Side-chain replacements in an antibody against a bacterial limonene-1,2-epoxide hydrolase domain-containing protein

A surface made largely of methionine, proline and leucine poses an awkward chemical problem. Its side chains offer few charges or hydrogen-bonding groups, so a binder has to match their shape and look to exposed backbone for most polar partners. The site considered here, on a bacterial limonene-1,2-epoxide hydrolase domain-containing protein, was such a surface, spread over helices, strands and loops.

Target sequence: MTPLETVNAFIQALENRNVDAAVALVSDNCEYDNVPMGKVFGPEAISTMLKPMIEGCSEVAWPVHREAATGNYVFNERTDKFHMPFGWLEIPVTGVWEVIDGKITLWRDYFDMQTYLKQLPSA

The binder was an antibody Fv, made of heavy and light variable domains.

Starting sequences: VH: QVQLVQSGAEVKKPGSSVKVSCKASGGTSYGYFIHWVRQAPGQGLEWMGEILPTYDIPDYNQRFKGRVTITADESTSTAYMELSSLRSEDTAVYYCARSDIFTIFRYFDIWGQGTLVTVSS VL: DIVMTQTPLSLSVTPGQPASISCRSSQSDPEYEKWARLHWYLQKPGQSPQLLIYELSKRASGVPDRFSGSGSGTDFTLKISRVEAEDVGVYYCMQSFFRIATFGQGTKLEIK

A model of the two together, with the target as the first chain:
């Protein structure tokens, strides 16, 4: 698979709410950089972070609006949508990805933290 | 070895305000929410609100209806809770506590020592 | 508004005997059932609360295995298999989901 195909397969696995299939596409030392929140490394940590959101939702949709690839790098602009018990959570995200030998080695997401937090339930 | 160290006890008159501080020492406040929880004498715990200090983004329990203001100073790793229009019912111990930004299940792994605020005439 | 109801509000237990504390959530939406959203705290006399059980059933660091948490739906239970003198204090359940956190009213445990 090309780097672009690898990233889109990862997103499709998450849209199918299959975190195990998604993390099978990451390298052993994959850096997941959720820029407003910080970094974790490797498939186990990535799975631990993703499963509560992905498995808790009734629907996951991550439409990619724009994408480009150059060498081992992939760039996309998407909206990460999660159908939560309180309603839809929708986060505009720009992603920077690196893919080496069919495995994602970098996943860096830029998004606005206030846009995320203001959609969460409050007391 | 992170500790949350709170400011000292305060005695206030009805109608005034109080501002309690909570300093993270022995570590960083990056990647953690700071929460405020109060406990009136002989009563249970009541969550008042939270802040994400890195971005200065608070959220509040609506029961306090604009009387509570939660702020942070990232440069000093300190969060603040200000409660205005004090009444005798606001006499309580005020705790700060933290939770991890990466978990959606806000559980409080470290608590401050508490700050007694007494409201009396 | 979510309400957490604990029962009993107080119990006296002979050392070595079991104890059980119930916590019920007013949140009835079944979509919330798969979230490990319930936690337990112990406040010993004169101390700050301390985390006891998190994410339904996981023991915090240093918590003895005689403490266990369980539950499903809206009904949750903290069990102490053998109560010891050091277990005295007030036990609180807390439900949390994202930025919402709600405590139960507390259960005071005393030694007979």
């Amino acid at each position: 698979m090309t780097p672009l195909e690898t990233v889109n397969a990862f997103i499709q696995a998450l849209e199918n709410r299959n975190v195990d299939a998604a993390v099978a596409l990451v390298s052993d030392n994959c850096e997941y950089d959720n820029v407003p929140m910080g970094k974790v490394f490797g498939p186990e940590a990535i799975s631990t972070m993703l499963k509560p959101m992905i498995e808790g939702c009734s629907e996951v949709a991550w439409p990619v609006h724009r994408e480009a690839a150059t060498g081992n790098y992939v760039f996309n602009e998407r909206t990460d949508k999660f159908h939560m018990p309180f309603g839809w959570l929708e986060i505009p995200v720009t992603g920077v990805w690196e893919v080496i030998d069919g495995k994602i080695t970098l996943w860096r997401d830029y998004f606005d933290m206030q846009t995320y937090l203001k959609q969460l339930p409050s007391a | 070895q992170v500790q949350l160290v709170q400011s000292g006890a305060e005695v206030k008159k009805p109608g005034s305000s109080v501002k309690v501080s909570c300093k993270a020492s022995g570590g960083t406040s990056y990647g953690y929410f700071i929460h405020w929880v109060r406990q009136a004498p002989g009563q249970g715990l009541e969550w008042m609100g939270e802040i994400l200090p890195t971005y200065d983004i608070p959220d509040y329990n609506q029961r306090f209806k604009g009387r509570v203001t939660i702020t942070a100073d990232e440069s000093t790793s300190t969060a603040y809770m200000e409660l205005s229009s004090l009444r005798s019912e606001d006499t309580a111990v005020y705790y700060c506590a933290r939770s991890d930004i990466f978990t959606i299940f806000r559980y409080f792994d470290i608590w401050g020592q508490g700050t007694l605020v007494t409201v009396s005439s | 508004d979510i309400v957490m109801t604990q029962t009993p509000l107080s119990l006296s237990v002979t050392p070595g005997q079991p104890a059980s504390i119930s916590c019920r959530s007013s949140q009835s939406d079944p979509e919330y059932e798969k979230w490990a959203r319930l936690h337990w705290y112990l406040q010993k006399p004169g101390q700050s609360p301390q985390l006891l059980i998190y994410e339904l059933s996981k023991r915090a660091s240093g918590v003895p295995d005689r403490f266990s948490g369980s539950g499903s739906g809206t009904d949750f239970t903290l069990k102490i298999s053998r109560v010891e003198a050091e277990d005295v204090g007030v036990y609180y359940c807390m439900q949390s989901f994202f930025r919402i956190a709600t405590f139960g009213q507390g259960t005071k445990l005393e030694i007979k």

Residues are numbered sequentially along each chain, not by an antibody convention. All complexes were modeled and all binding outcomes predicted from them, with nothing measured. Each variant was built on and compared with the baseline, meaning the best design up to that point.

1. The prediction for heavy Y55->E with light I100->N was that they greatly weakened binding. In the baseline, heavy Y55 in CDR-H2 lay against target P36 and M113 and hydrogen-bonded to the P36 backbone, while light I100 in CDR-L3 rested on target P121 and S122. The variant could not be placed reliably on the target, so its contacts were unknown. Burying a carboxylate or an amide against mostly nonpolar atoms was probably costly, although the two effects could not be separated. The starting design remained the baseline.

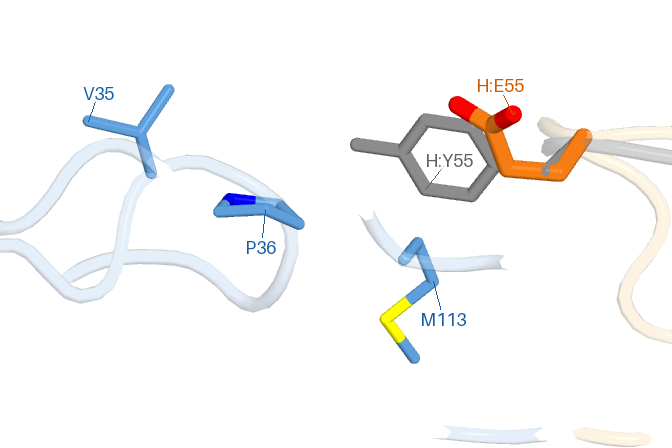
Heavy Y55->E near target V35, P36 and M113, with the variant laid onto the earlier pose, the old side chain in gray, the new one in orange and target residues in blue. These views use one predicted model apiece and draw its polar contacts as dashes; the text goes by what most predictions agree on, which may be fewer bonds.

2. Light F97->Y, in CDR-L3, was expected to raise affinity for the target by a large margin. The phenylalanine had touched target P85 and F86, whereas the tyrosine lay against target P121. In CDR-L1, light K34 gained a hydrogen bond to the backbone of target G56 and no longer sat near the like charge of target R17, and light W35 reached target M53. Light Y32 lost touch with target P85, as did heavy I104 with target P52. One inference was that moving the ring away from its old partners let the neighboring loop settle more favorably. This variant became the baseline.

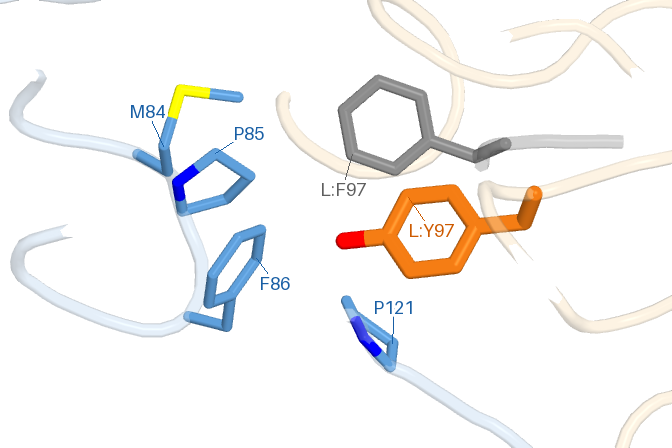
Light F97->Y with target M84, P85, F86 and P121.

3. The light E31->F variant was modeled as a far worse binder than the baseline. The CDR-L1 glutamate had rested on target P85, and the phenylalanine covered both P85 and M84. Elsewhere, however, light K34 lost its hydrogen bond to target G56, and heavy F33 parted from target L117. An aromatic ring suits methionine and proline in principle, but fitting it here may have shifted the binder at the expense of other contacts. The glutamate was kept.

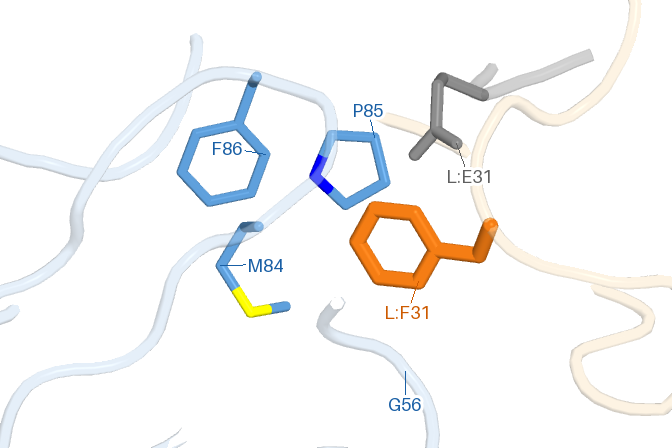
Light E31->F near target G56, M84, P85 and F86, with the old binder laid onto the new pose.

4. The variant combining heavy Y30->S and light A101->Y might well bind more tightly than the baseline, according to the prediction. Heavy Y30 in CDR-H1 had only grazed target V35, and the serine made no lasting contact. Light position 101 in CDR-L3 had no stable target partner before or after. The contacts therefore did not explain the gain, and neither replacement could be credited alone. Both were carried forward.

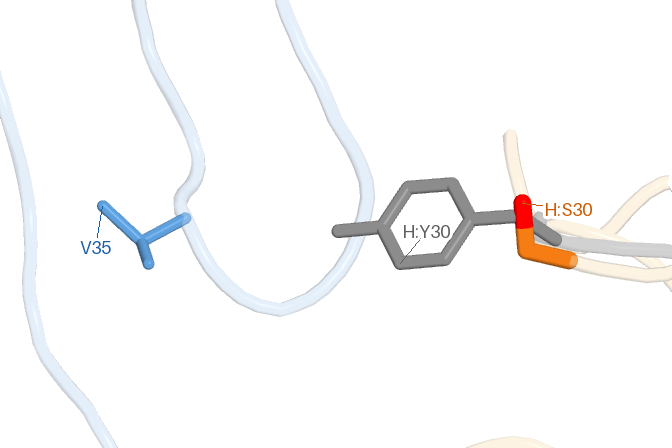
Heavy Y30->S beside target V35.

5. Set against the baseline, heavy I104->W with light W35->L gave weaker predicted binding. In CDR-H3, the new tryptophan extended the isoleucine's contact with target M53 to M49 and P52. In CDR-L1, light W35 had spanned target P52, M53, G56, C57, M84 and P85, of which leucine retained only G56 and P85. Heavy W47 gained contact with target A123, and heavy D59 a hydrogen bond to target S122, but light K34 and R99 lost their hydrogen bonds to target G56 and L117. Losing the broad light-chain indole plausibly outweighed the additions, though it was not tested alone. Neither replacement was kept.

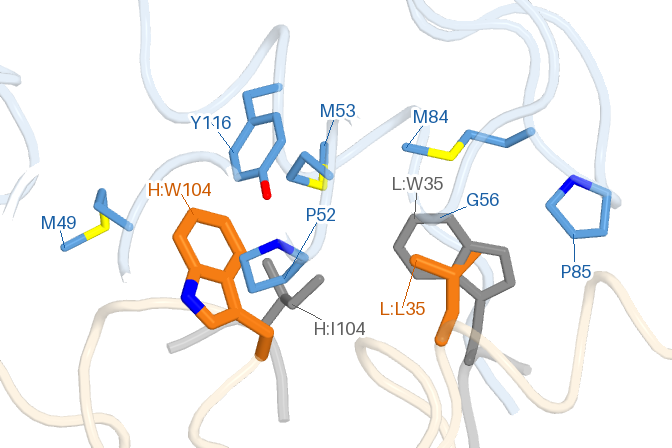
Light W35->L and heavy I104->W among target M49, P52, M53, G56, M84 and P85.

6. The prediction for light E33->L was that it left binding about unchanged. Neither glutamate nor leucine at this CDR-L1 position engaged the target consistently, which probably explained why exchanging a charge for a hydrocarbon mattered so little. The baseline stayed as it was.

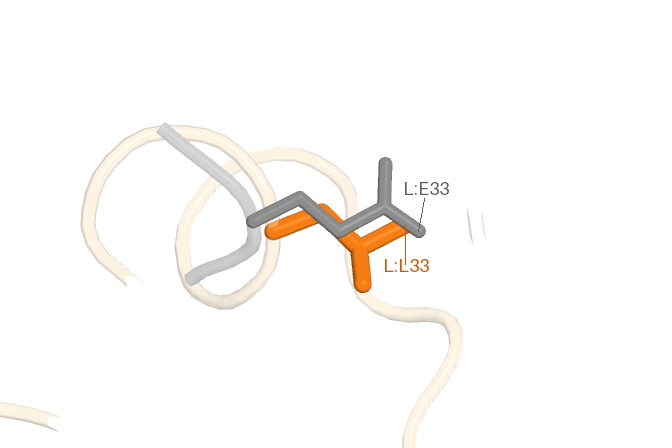
Light E33->L, with no target residue close enough to be drawn.

7. Light Y97->M was expected to leave affinity for the target essentially intact. The methionine gave up the tyrosine's contact with target P121 and found no steady substitute, while light Y32 returned to target P85. The contact with P121 thus appeared dispensable, and the earlier gain at this position may have owed more to removing phenylalanine than to adding a hydroxyl. Tyrosine remained in the baseline.

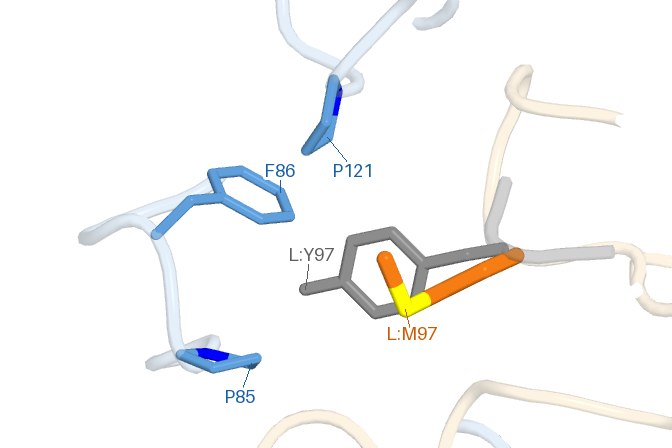
Light Y97->M with target P85, F86 and P121.

8. The variant carrying heavy Y55->F and light R99->S was computed to be a worse binder than the baseline. Heavy Y55 no longer showed its hydrogen bond in this baseline, and phenylalanine preserved its contacts with target P36 and M113. Light R99 in CDR-L3 had stretched along target L117, L120 and S122 and hydrogen-bonded to the L117 backbone. Serine kept only the S122 contact and a backbone-to-backbone hydrogen bond with target P121. Arginine offers a long aliphatic stem as well as a polar tip, so its loss seemed the likelier cause, although the pairing left this unproven. The variant was set aside.

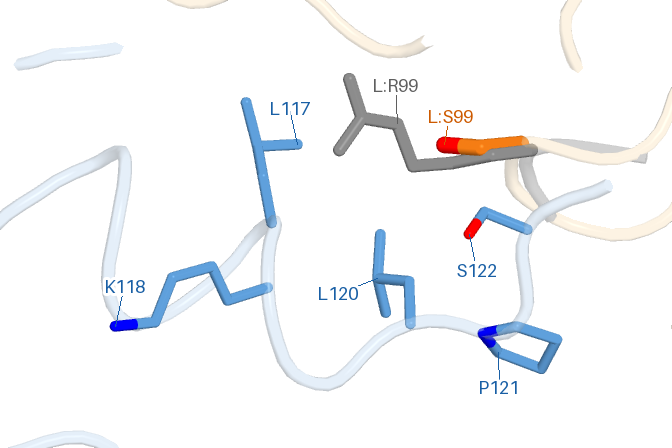
Light R99->S with target L117, K118, L120, P121 and S122.

9. Taken alone, heavy I101->V might well leave predicted binding as tight as the baseline's. The CDR-H3 isoleucine had bridged target M37 and M113, and valine, shorter by a carbon, reached only M37. The lost contact was apparently minor, perhaps because CDR-H2 also covered target M113. Isoleucine was retained.

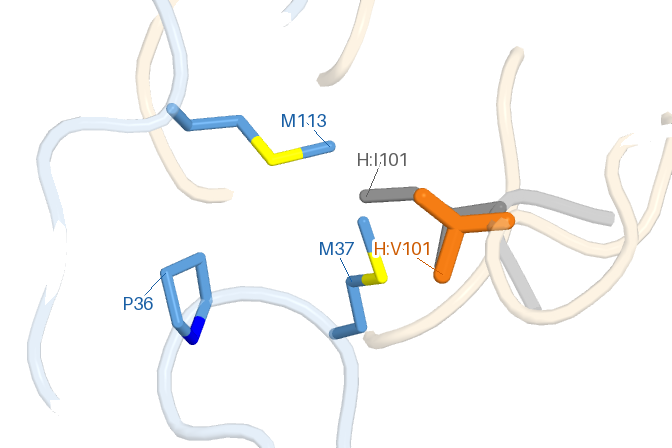
Heavy I101->V with target P36, M37 and M113.

10. Compared with the baseline, heavy I104->D with light R99->L gave far weaker predicted binding. Heavy I104 had leaned on target M53, and light R99 had lain along target L117, L120 and S122, but no dependable arrangement emerged for the variant. Aspartate would bring a charge against a methionine, and leucine has no side-chain donor for the backbone of target L117. Either change or both could have been responsible, and neither was kept.

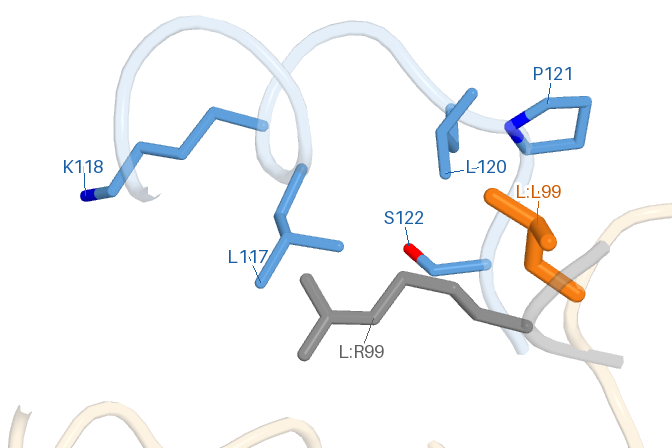
Light R99->L near target L117, L120, P121 and S122, with the variant laid onto the earlier pose.

11. For heavy I104->Y with heavy R106->W, both in CDR-H3, the prediction was little change in binding. Tyrosine kept the contact with target M53 and added M37 and M49. Tryptophan settled on target L117 and L120, where arginine had only brushed L117. The wider coverage brought no evident benefit, and the contacts did not show why. The baseline was unchanged.

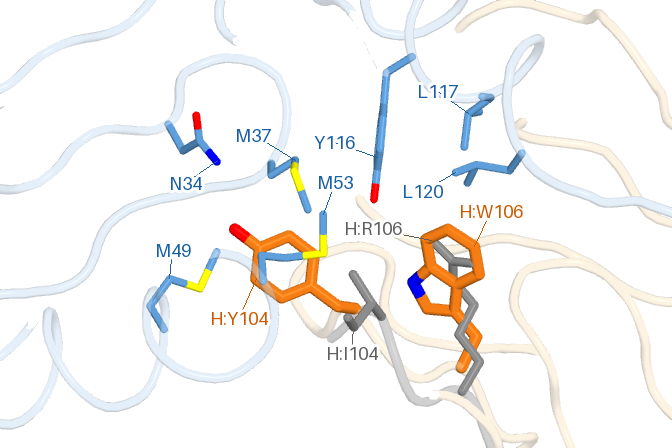
Heavy I104->Y and heavy R106->W among target M37, M49, M53, L117 and L120.

12. Heavy S29->L together with heavy F102->K was expected to raise affinity for the target. Heavy position 29 in CDR-H1 made no persistent contact in either form. In CDR-H3, heavy F102 had covered target M37, G38, K39 and M49, whereas lysine lay along M37 and G38 and hydrogen-bonded to the K39 backbone. A flexible stem ending in a donor plausibly suited this strand, although an indirect contribution from the leucine could not be excluded. Both replacements entered the baseline.

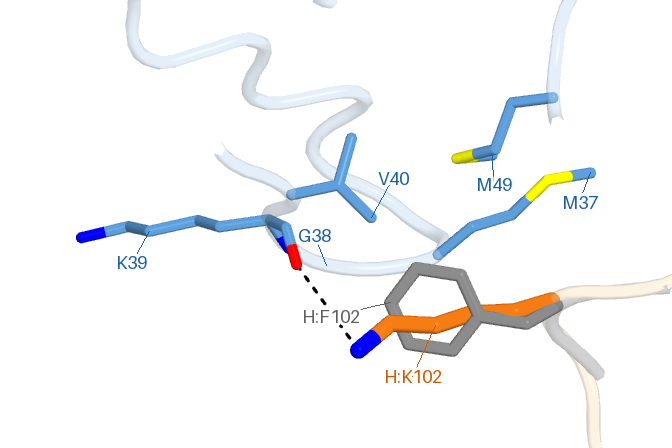
Heavy F102->K with target M37, G38, K39, V40 and M49.

13. The variant with heavy Y55->T and light R99->N might well bind less tightly than the baseline, as modeled. Threonine still touched target M113 but no longer P36. Asparagine kept target L120, S122 and the backbone pairing with P121, but lost both the packing and the hydrogen bond at L117. Heavy I57 also parted from target M113, and heavy K102 traded target M37 for V40. Both new side chains were probably too short to do the work of the old ones, and the variant was dropped.

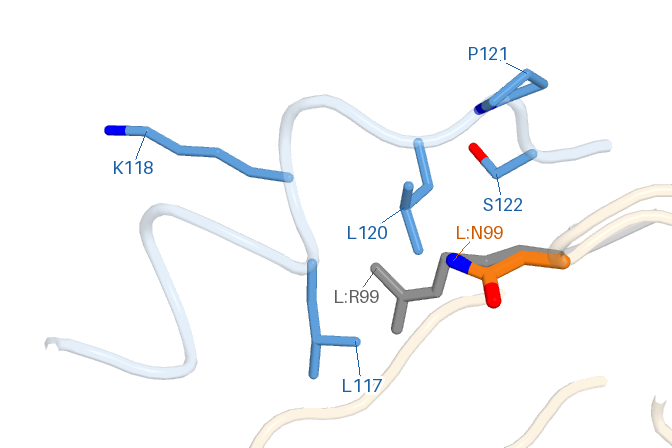
Light R99->N with target L117, K118, L120, P121 and S122.

14. Heavy L52->Y, set against the baseline, was about equivalent in predicted binding. Like the leucine, this CDR-H2 tyrosine touched target M113, and it added a hydrogen bond to the backbone of target P36. Heavy I104 reached target P52, while heavy K102 exchanged target M37 for V40. The new hydrogen bond may only have repaid the cost of taking its partners out of water. Leucine was retained.

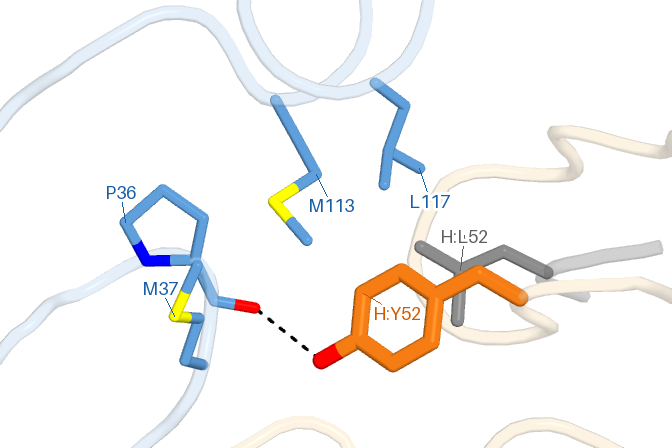
Heavy L52->Y with target P36, M37, M113 and L117.

The best design overall was variant 12, which carried heavy S29->L, Y30->S and F102->K with light F97->Y and A101->Y. It was predicted to bind far better than the starting design, and its interface was modeled with confidence.

Final sequences: VH: QVQLVQSGAEVKKPGSSVKVSCKASGGTLSGYFIHWVRQAPGQGLEWMGEILPTYDIPDYNQRFKGRVTITADESTSTAYMELSSLRSEDTAVYYCARSDIKTIFRYFDIWGQGTLVTVSS VL: DIVMTQTPLSLSVTPGQPASISCRSSQSDPEYEKWARLHWYLQKPGQSPQLLIYELSKRASGVPDRFSGSGSGTDFTLKISRVEAEDVGVYYCMQSYFRIYTFGQGTKLEIK

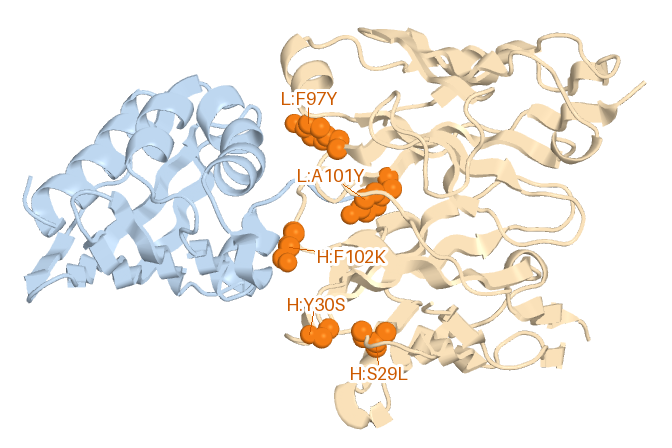
The whole final complex, with the target in pale blue, the binder in pale orange and the side chains that differ from the start as orange spheres.

Against this target, the predictions favored broad nonpolar contact secured by hydrogen bonds to the target's backbone. On the light chain, that meant the large ring of W35 spanning target P52, M53, M84 and P85, with light F98 and I100 around target P121. It also meant long donors, light K34 and R99, reaching the backbone of target G56 and L117. Light position 97 did better with tyrosine than phenylalanine, and methionine served about as well as tyrosine.

On the heavy chain, the predictions favored an aromatic residue at 55 against target P36 and M113, isoleucine or valine at 101 against target M37, lysine at 102 beside the backbone of target K39, and an uncharged, largely nonpolar residue at 104 against target M53.

They disfavored phenylalanine at light 31 and, on the evidence of paired replacements only, acids at heavy 55 or 104, asparagine at light 100, and smaller side chains at light 35 or 99. Extra bulk that merely touched more of the target brought no predicted advantage.